The target is a cyclase from Geodermatophilus sabuli: MVYLVSIFPVPDYDLWQTELARGTERRRRHGVTRHWVYRGSDDPNEVMMVMELASLEDAKAFLASPEAGTRAWMDRIGMEIYPTFFVGERIEEADYEDTHDPAQRA

The starting antibody Fv, numbered sequentially along each chain: VH: QVQLQESGPGLVAPSQSLSITCTVSGFSLTSYAINWVRQPPGKGLEWLGMILRSGSTYYNSALKSRLSISKDNSKSQVFLKMNSLHTDDTARYYCARLEHFTLDYWGQGTTLTVSS VL: DIVLTQSPASLSASVGETVTITCRASGNISFVLAWYQQKQGKSPQLLVYYADFLADGVPSRFSGSGSGTQYSLKINSLQPDDFGSYYCQHFGSYSTTFGGGTKLEIK

The predicted pose of the binder on its target:
Amino acid sequence: MVYLVSIFPVPDYDLWQTELARGTERRRRHGVTRHWVYRGSDDPNEVMMVMELASLEDAKAFLASPEAGTRAWMDRIGMEIYPTFFVGERIEEADYEDTHDPAQRA
Amino acid sequence: QVQLQESGPGLVAPSQSLSITCTVSGFSLTSYAINWVRQPPGKGLEWLGMILRSGSTYYNSALKSRLSISKDNSKSQVFLKMNSLHTDDTARYYCARLEHFTLDYWGQGTTLTVSS
Amino acid sequence: DIVLTQSPASLSASVGETVTITCRASGNISFVLAWYQQKQGKSPQLLVYYADFLADGVPSRFSGSGSGTQYSLKINSLQPDDFGSYYCQHFGSYSTTFGGGTKLEIK
Repeated sequence: MVYLVSIFPVPDYDLWQTELARGTERRRRHGVTRHWVYRGSDDPNEVMMVMELASLEDAKAFLASPEAGTRAWMDRIGMEIYPTFFVGERIEEADYEDTHDPAQRA
Repeated sequence: QVQLQESGPGLVAPSQSLSITCTVSGFSLTSYAINWVRQPPGKGLEWLGMILRSGSTYYNSALKSRLSISKDNSKSQVFLKMNSLHTDDTARYYCARLEHFTLDYWGQGTTLTVSS
Repeated sequence: DIVLTQSPASLSASVGETVTITCRASGNISFVLAWYQQKQGKSPQLLVYYADFLADGVPSRFSGSGSGTQYSLKINSLQPDDFGSYYCQHFGSYSTTFGGGTKLEIK
């Protein structure tokens, strides 16, 4: 699994959220299995979106697709700036709860 | 048919200002950002700046104090202005359309010579 | 800001040979890299985007590869029309940058 992380300004969050919901089948066709959306703490119109895909090739194909086409989508949502991207695999995860604190073991 | 065409003064004296016009056709400036790139004789490509669909502008940090980019959507024109010209500003100046994080269509460029 | 370093700066080769040009980024650019061809006296033309997607009309003897900070353009079976300059480019955040270029000359 790879994770495509995008960070971008969203001038109209409610419009963006509507358009995001309309794009569910398109994301599914391109191999997206899950997504997470985060709003910036300092600027709630800055969005970080994380998408889980099967492969790097799927992530690249999604970004290059005419149907996901940057121009048409940006027009619909009023987005002016191309996102910052990161793509990678999760190679480490750890839980910081309750595994070494005897007082919290029940 | 997507086309971009630059027009400018050709020859300008040092310390004067440059004004170059990029005229576009086959697409709308409300749908695409336009970038400006220059190339000194025998040298590589240098990005100057861009104007987004909204009219917001971003510039090469080394040149920002001297550059201004604007546009007229109804005339399909983008304008590059550069102040306080030096002989080092002698170059071919291009406008180019941004799509998919690339410059997919370029004008033929216009040559600026800065000479006393 | 990201800096792109191309190598070699110039390269001589014969028709029919295979050549590879490299582009190294000063930081991770996550495949957001394009390659351009510029023939003498002409404007640059897009060859490759997203590191390895060929632009429309580009012959399959061109191929891009790479990830992270290291990228390459390979030209198989060089043709006379392939001689010229090649540039890599990264568009990031609110700016773009070009590599220094590679001049490909006929041997």

All structures and effects on binding described here are computed predictions, not measurements.

Problem: Heavy-chain Ser54, in CDR-H2, rests against target Glu80 and hydrogen bonds to it. What follows from mutating Ser54 to Val?

Solution: Predicted affinity is lower, and the starting design remains the parent. The variant cannot be placed reliably on the target, so its contacts are unknown. Valine has no hydroxyl and probably makes a poor neighbour for a carboxylate.

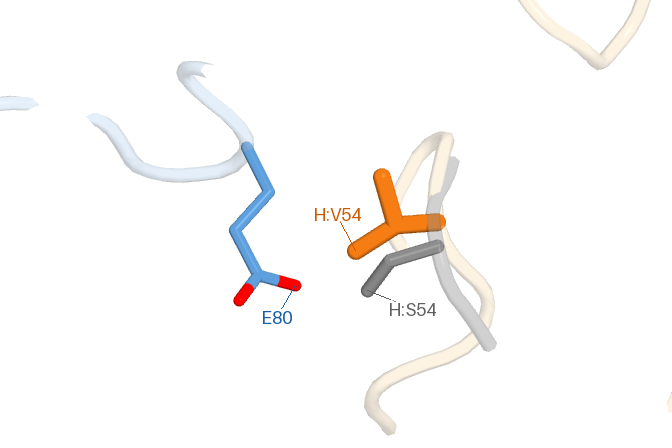
Heavy-chain Ser54 to Val beside target Glu80, with the old side chain gray, the new one orange and target residues blue. These views use one predicted model apiece and draw its polar contacts as dashes; the text counts only contacts that most of the models share.

Problem: Heavy-chain Leu52 also lies against target Glu80. How does the design respond to Leu52 to Phe?

Solution: The variant is a poorer predicted binder and is dropped. Its binding geometry is uncertain, but a rigid aromatic ring may fit this spot less well than leucine.

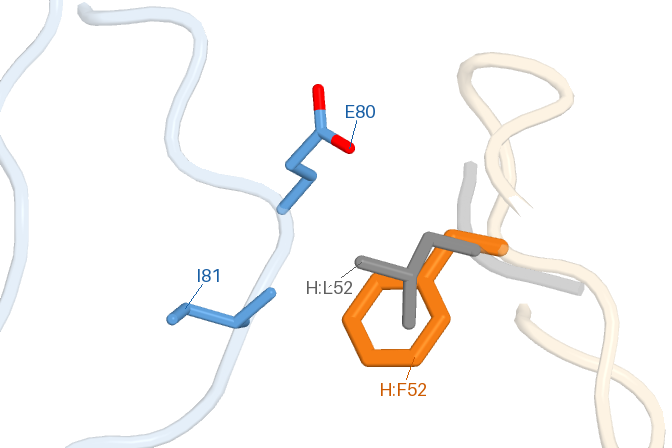
Heavy-chain Leu52 to Phe, with target Glu80 and Ile81.

Problem: Heavy-chain His100, in CDR-H3, only grazes target Leu63, Thr70 and Tyr82. What does His100 to Leu do?

Solution: The predicted effect is negative, so the parent stays. No dependable model of the complex emerges to explain it. The position may need a polar group, which leucine lacks.

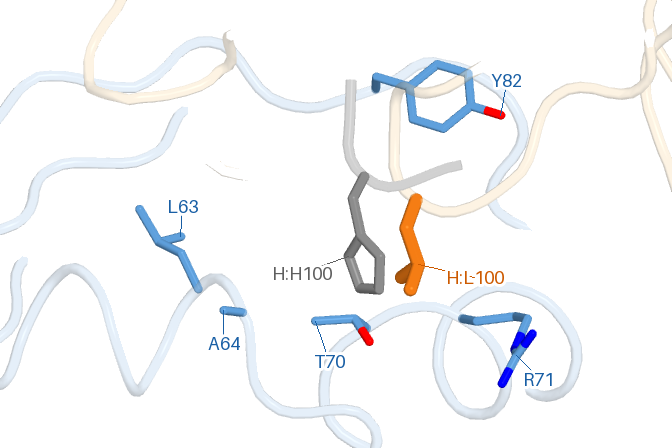
Heavy-chain His100 to Leu, with target Leu63, Ala64, Thr70, Arg71 and Tyr82.

Problem: What if the same lightly engaged residue changes another way, heavy-chain His100 to Asn, together with light-chain Gly92 to Asn, at a CDR-L3 position with no lasting target contact?

Solution: Predicted affinity is higher, and this variant becomes the parent. Heavy-chain Asn100 settles against target Ala64, and the backbone of light-chain Tyr50 gains a hydrogen bond to target Lys60. Light-chain Asn92 still has no stable partner on the target. A compact polar residue plausibly suits heavy-chain position 100, though the effects of the two mutations cannot be separated.

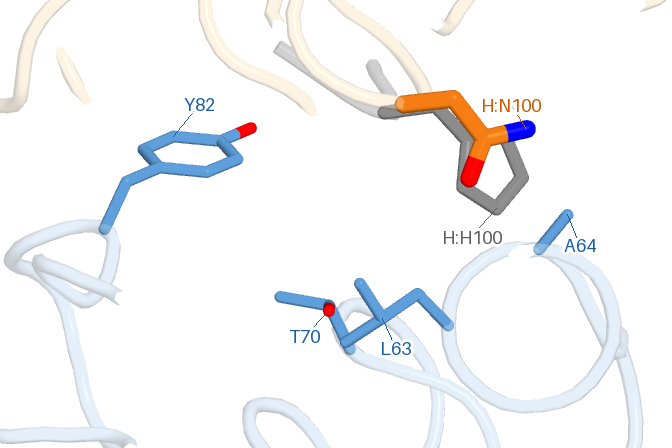
Heavy-chain His100 to Asn, with target Leu63, Ala64, Thr70 and Tyr82.

Problem: Heavy-chain Glu99 lies along target Arg71 and forms a salt bridge with it. What comes of shortening it, Glu99 to Asp?

Solution: Predicted affinity is about the same, and the parent is kept. Asp99 only brushes target Arg71 and Tyr82, while the backbone of heavy-chain Ser54 gains a hydrogen bond to target Glu80. That bond, or longer-range attraction from the retained charge, may make up for the lost salt bridge.

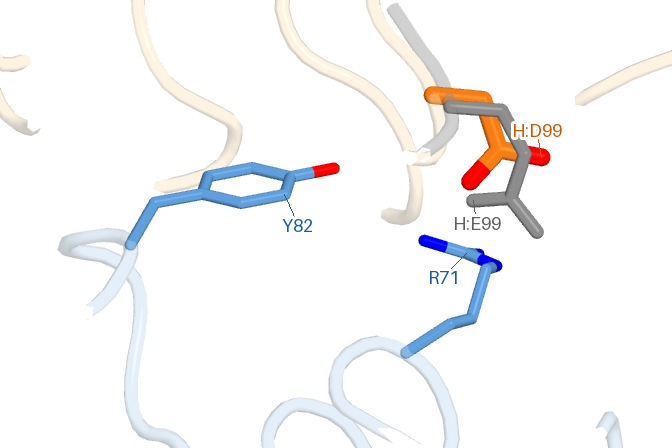
Heavy-chain Glu99 to Asp, with target Arg71 and Tyr82.

Problem: Light-chain Phe91, in CDR-L3, presses against target Tyr82. How does Phe91 to Pro fare?

Solution: The predicted effect is neutral, and the mutation is not adopted. Pro91 makes no consistent target contact. Hydrogen bonds from heavy-chain Arg53 to target Met79 and from light-chain Tyr50 to target Lys60 disappear, while heavy-chain Leu52 reaches target Ile81. The contacts do not readily explain why these losses cost so little, but the phenyl ring appears dispensable.

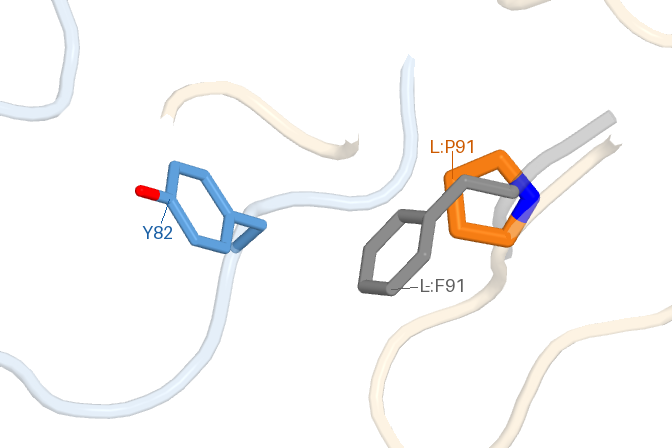
Light-chain Phe91 to Pro, with target Tyr82.

Problem: Heavy-chain Leu98 touches target Tyr82, and heavy-chain Asn100 touches target Ala64. Light-chain Tyr50 covers target Lys60, Leu63 and Ala64, while light-chain Asp52 forms a salt bridge with target Lys60 near the like-charged target Glu57. What results from combining heavy-chain Leu98 to Val and Asn100 to Tyr with light-chain Tyr50 to Arg and Asp52 to Asn?

Solution: Predicted affinity is far lower, and the variant is discarded. Its position on the target is unresolved, and no single mutation can be blamed. Adding a positive charge and removing a negative one beside target Lys60 may be unfavourable, and tyrosine may crowd heavy-chain position 100.

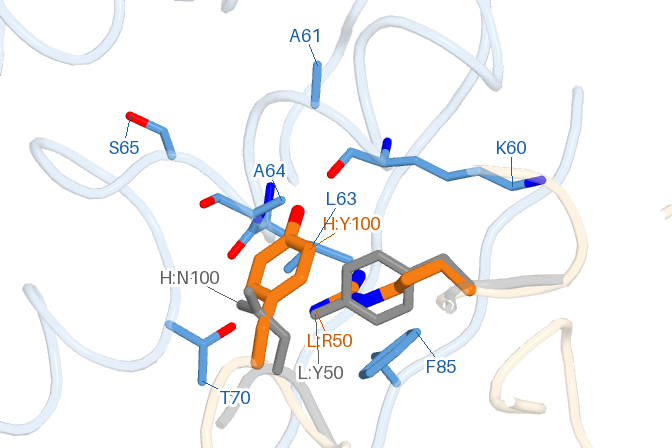
Heavy-chain Asn100 to Tyr and light-chain Tyr50 to Arg, laid onto the parent's pose, with target Lys60, Leu63, Ala64, Thr70 and Phe85.

Problem: Heavy-chain Arg53 forms a salt bridge with target Asp75, hydrogen bonds to the target backbone at Met74 and Met79, and sits near the like-charged target Arg71. Heavy-chain Glu99 pairs with that Arg71, while heavy-chain Leu98 and light-chain Phe91 touch target Tyr82. What happens with heavy-chain Arg53 to Tyr, Leu98 to Ile and Glu99 to Asp, plus light-chain Phe91 to His?

Solution: The variant is a comparable predicted binder, so the parent stands. Heavy-chain Tyr53 bonds to the target backbone at Gly78 and Met79 and leans on target Glu80. Light-chain His91 keeps contact with target Tyr82, but heavy-chain Ile98 and Asp99 hardly reach the target. New hydrogen bonds, including one from light-chain Ser30 to the backbone of target Phe85, and reduced charge repulsion may offset the lost salt bridges.

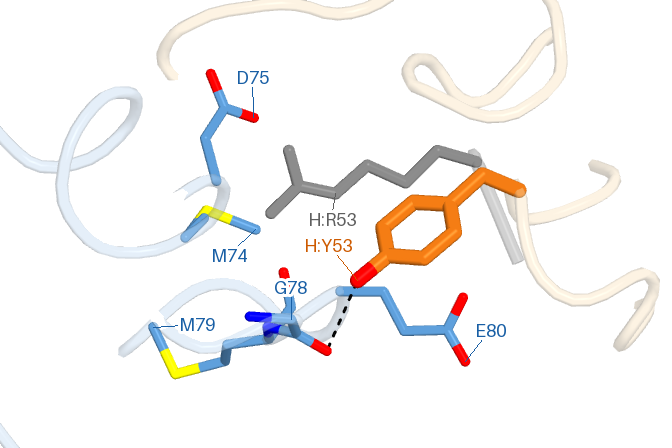
Heavy-chain Arg53 to Tyr, with target Met74, Asp75, Gly78, Met79 and Glu80.

Problem: Heavy-chain Phe101, in CDR-H3, sits among target Thr70, Tyr82 and Phe85. What is the effect of Phe101 to Tyr?

Solution: The predicted effect is positive, making this the new parent. The ring stays against target Tyr82 and Phe85, and the added hydroxyl hydrogen bonds to the backbone of target Pro83. Heavy-chain Arg53 and Ser54 also gain contacts with target Glu80. The likely benefit is that tyrosine satisfies a backbone polar group while preserving the aromatic packing.

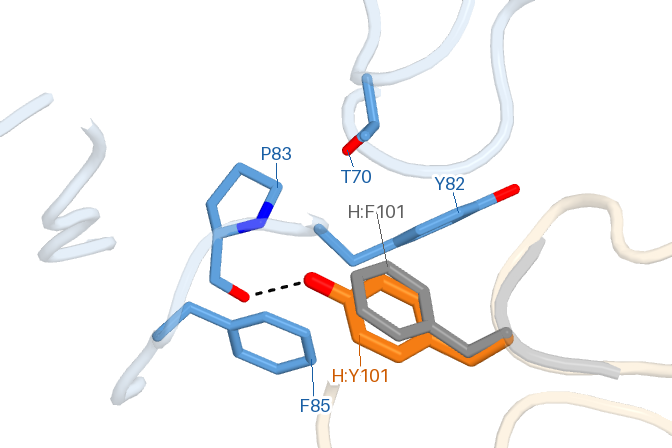
Heavy-chain Phe101 to Tyr, with target Thr70, Tyr82, Pro83 and Phe85.

Problem: Heavy-chain Ala33 has no regular target contact, and light-chain Ser30 just skims target Phe85. Light-chain Phe53 lies on target Lys60 and Ala61, and light-chain Phe91 on target Tyr82. What do heavy-chain Ala33 to Ile and light-chain Ser30 to Asn, Phe53 to Tyr and Phe91 to His do together?

Solution: They give a better predicted binder, and all four are carried forward. Heavy-chain Ile33 now meets target Tyr82, as light-chain His91 draws back from it. Light-chain Asn30 lies against target Phe85 and bonds to its backbone, and light-chain Tyr53 covers target Lys60 and Ala64. Hydrogen bonds also appear from heavy-chain Glu99 to target Tyr82, and from light-chain Tyr50 and Ser93 to the target backbone at Leu63 and Thr84. Fuller packing and these bonds probably outweigh some lost contact with target Glu80, but the credit belongs to the set.

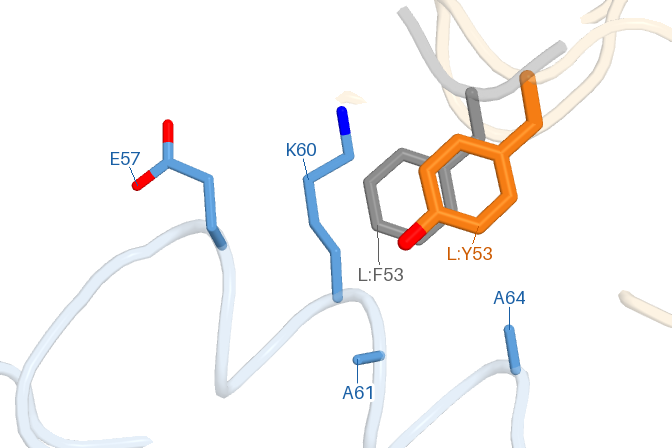
Light-chain Phe53 to Tyr, with target Glu57, Lys60, Ala61 and Ala64.

Problem: The backbone of heavy-chain Ser31 bonds to target Arg71, and heavy-chain Tyr101 engages target Tyr82, Pro83 and Phe85. Light-chain Tyr50 contacts target Lys60, Leu63 and Ala64, and light-chain Tyr94 touches target Ile81. How does a variant with heavy-chain Ser31 to Asp and Tyr101 to Arg and light-chain Tyr50 to Phe and Tyr94 to Ile compare?

Solution: Predicted affinity hardly moves, and the parent is retained. Heavy-chain Arg101 preserves the packing on target Tyr82 and Phe85 and the bond to target Pro83, and heavy-chain Asp31 rests on target Arg71. Light-chain Phe50 keeps its packing but loses its hydrogen bonds, while light-chain Ile94 loses its hold on the target. Gains elsewhere, including a salt bridge from heavy-chain Arg53 to target Asp75, may balance the losses.

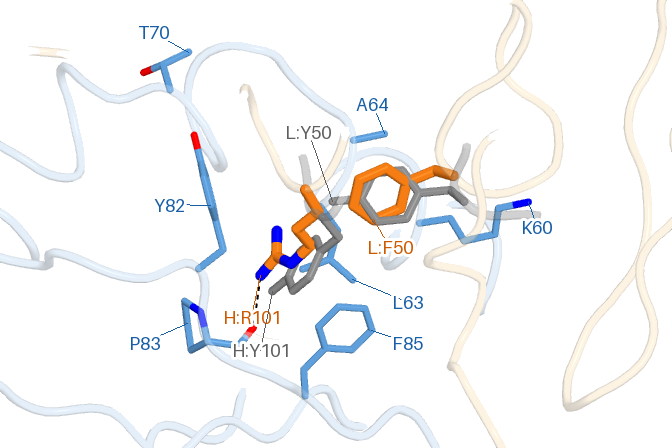
Heavy-chain Tyr101 to Arg and light-chain Tyr50 to Phe, with target Lys60, Leu63, Ala64, Tyr82, Pro83 and Phe85.

Problem: Heavy-chain Glu99 now has both a salt bridge to target Arg71 and a hydrogen bond to target Tyr82. What does Glu99 to Tyr bring?

Solution: Lower predicted affinity, so glutamate stays. Tyr99 lies against target Arg71 but makes neither polar interaction. Since aspartate is tolerated in an earlier parent, the loss of negative charge or the added bulk is the likely cost.

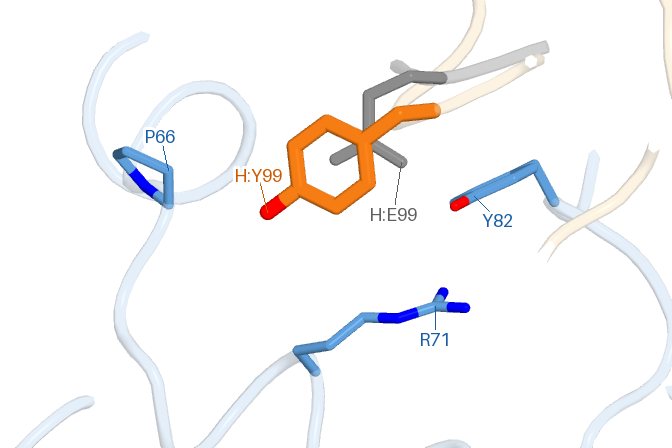
Heavy-chain Glu99 to Tyr, with target Pro66, Arg71 and Tyr82.

Problem: Heavy-chain Leu98 touches target Tyr82. Light-chain Tyr50 and Tyr53 cover the target helix around Lys60 and Ala64, and light-chain Ser93 bonds to the target backbone at Tyr82 and Thr84. What follows from heavy-chain Leu98 to Phe with light-chain Tyr50 to Val, Tyr53 to Trp and Ser93 to Thr?

Solution: The predicted effect is negative, and none is kept. Each new residue still contacts the target, but light-chain Val50 lacks the hydrogen bonds to target Lys60 and Leu63, and light-chain Trp53 shifts from target Lys60 to Ala61. Heavy-chain Phe98 touches target Tyr82, while heavy-chain Ile33 no longer does. Any of these changes could contribute.

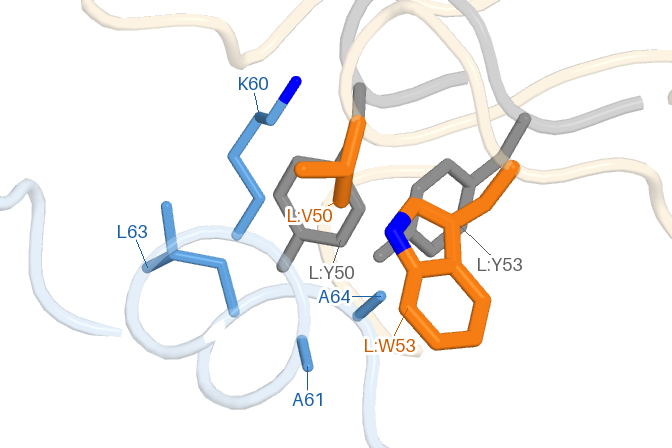
Light-chain Tyr50 to Val and Tyr53 to Trp, with target Lys60, Ala61, Leu63 and Ala64.

Problem: Light-chain Asp52 forms a salt bridge with target Lys60, and light-chain Asn92 has only slight contact with target Thr84. How do Asp52 to Tyr and Asn92 to Tyr fare together?

Solution: This variant is a poorer predicted binder and is set aside. Each tyrosine lies against its predecessor's partner, but the salt bridge is gone. Light-chain Tyr50 also loses its bond to target Lys60, and light-chain Phe31 leaves target Leu56. Packing is probably a weak substitute for the charge pair, although either mutation could be responsible.

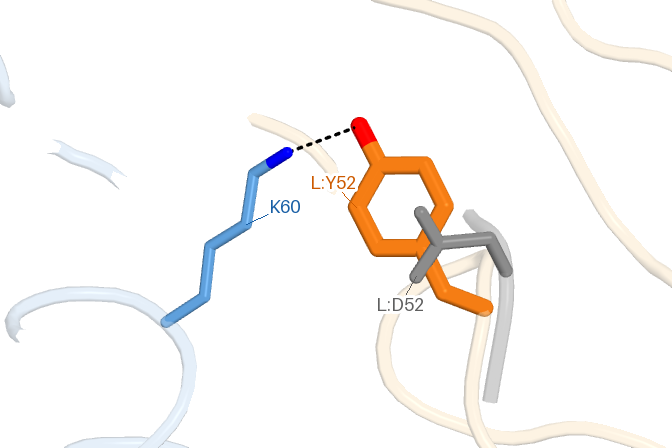
Light-chain Asp52 to Tyr, with target Lys60.

Problem: Heavy-chain Ser54 still hydrogen bonds to target Glu80. What happens with Ser54 to Asp?

Solution: Predicted affinity is essentially unchanged, and serine is kept. Asp54 puts a like charge beside target Glu80 but bonds to it through its own backbone, and heavy-chain Arg53 gains a salt bridge to the same glutamate, which may cancel the repulsion. Taken with the valine result, this suggests a preference for small polar residues.

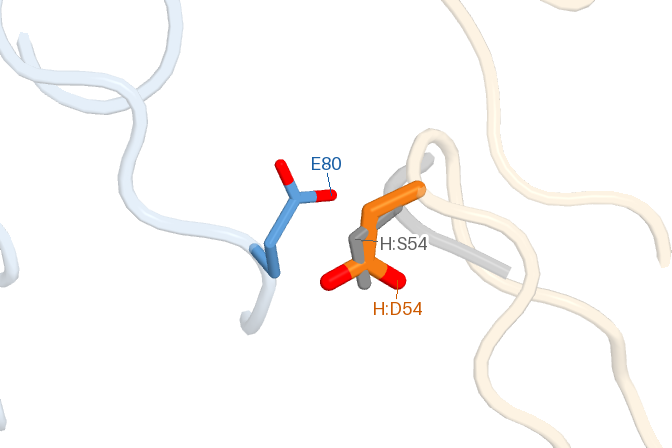
Heavy-chain Ser54 to Asp, with target Glu80.

Problem: In this parent, heavy-chain Leu52 only brushes target Glu80 and Ile81. What is the result of Leu52 to Tyr?

Solution: Predicted affinity is lower, and the parent holds. Tyr52 packs against both residues, but heavy-chain Ile33 loses target Tyr82, and heavy-chain Arg53 trades target Met74 for Asp75 and Glu80. A large ring here seems to unsettle its neighbours, which would also fit the phenylalanine result.

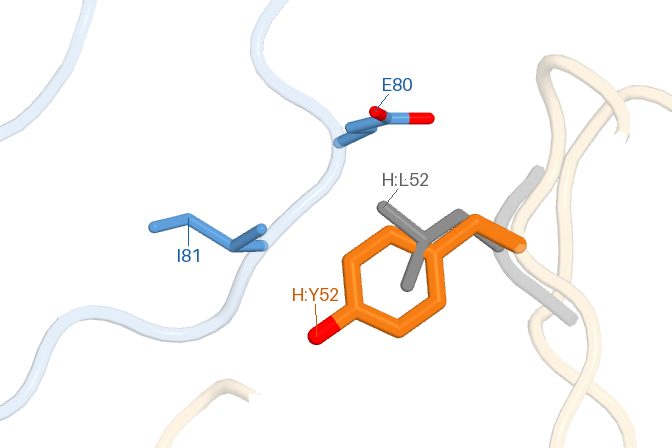
Heavy-chain Leu52 to Tyr, with target Glu80 and Ile81.

The best design is a far better predicted binder than the start. It carries heavy-chain Ala33 to Ile, His100 to Asn and Phe101 to Tyr, and light-chain Ser30 to Asn, Phe53 to Tyr, Phe91 to His and Gly92 to Asn.

Its sequence: VH: QVQLQESGPGLVAPSQSLSITCTVSGFSLTSYIINWVRQPPGKGLEWLGMILRSGSTYYNSALKSRLSISKDNSKSQVFLKMNSLHTDDTARYYCARLENYTLDYWGQGTTLTVSS VL: DIVLTQSPASLSASVGETVTITCRASGNINFVLAWYQQKQGKSPQLLVYYADYLADGVPSRFSGSGSGTQYSLKINSLQPDDFGSYYCQHHNSYSTTFGGGTKLEIK

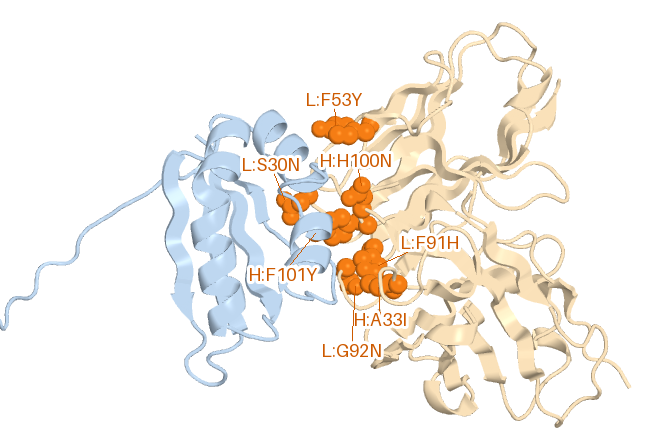
The final complex, with the target pale blue, the binder pale orange and side chains that differ from the start as orange spheres.

The predictions favor a binder that surrounds target Tyr82 and Phe85 with nonpolar surface while hydrogen bonding to that loop's backbone. Heavy-chain Tyr101 does both and is the only improvement traced to a single mutation. Heavy-chain Ile33 and Leu98 add aliphatic packing, while small polar residues, heavy-chain Asn100 and light-chain Asn30 and Ser93, add hydrogen bonds to the loop.

Along the target helix from Leu56 to Ala64, the favored arrangement is aromatic cover from light-chain Phe31, Tyr50 and Tyr53, with light-chain Asp52 opposite target Lys60. Target Arg71 is likewise best met by an acid at heavy-chain position 99, and target Glu80 by a small polar residue at heavy-chain position 54.

The predictions argue against aromatic rings at heavy-chain positions 52 and 99, and against purely nonpolar side chains at heavy-chain positions 54 and 100. Less certainly, because those mutations come in groups, they also disfavor removing the ring at light-chain position 50 or the acid at light-chain position 52. Extra bulk tends not to help predicted binding when it costs an existing hydrogen bond or charge pair.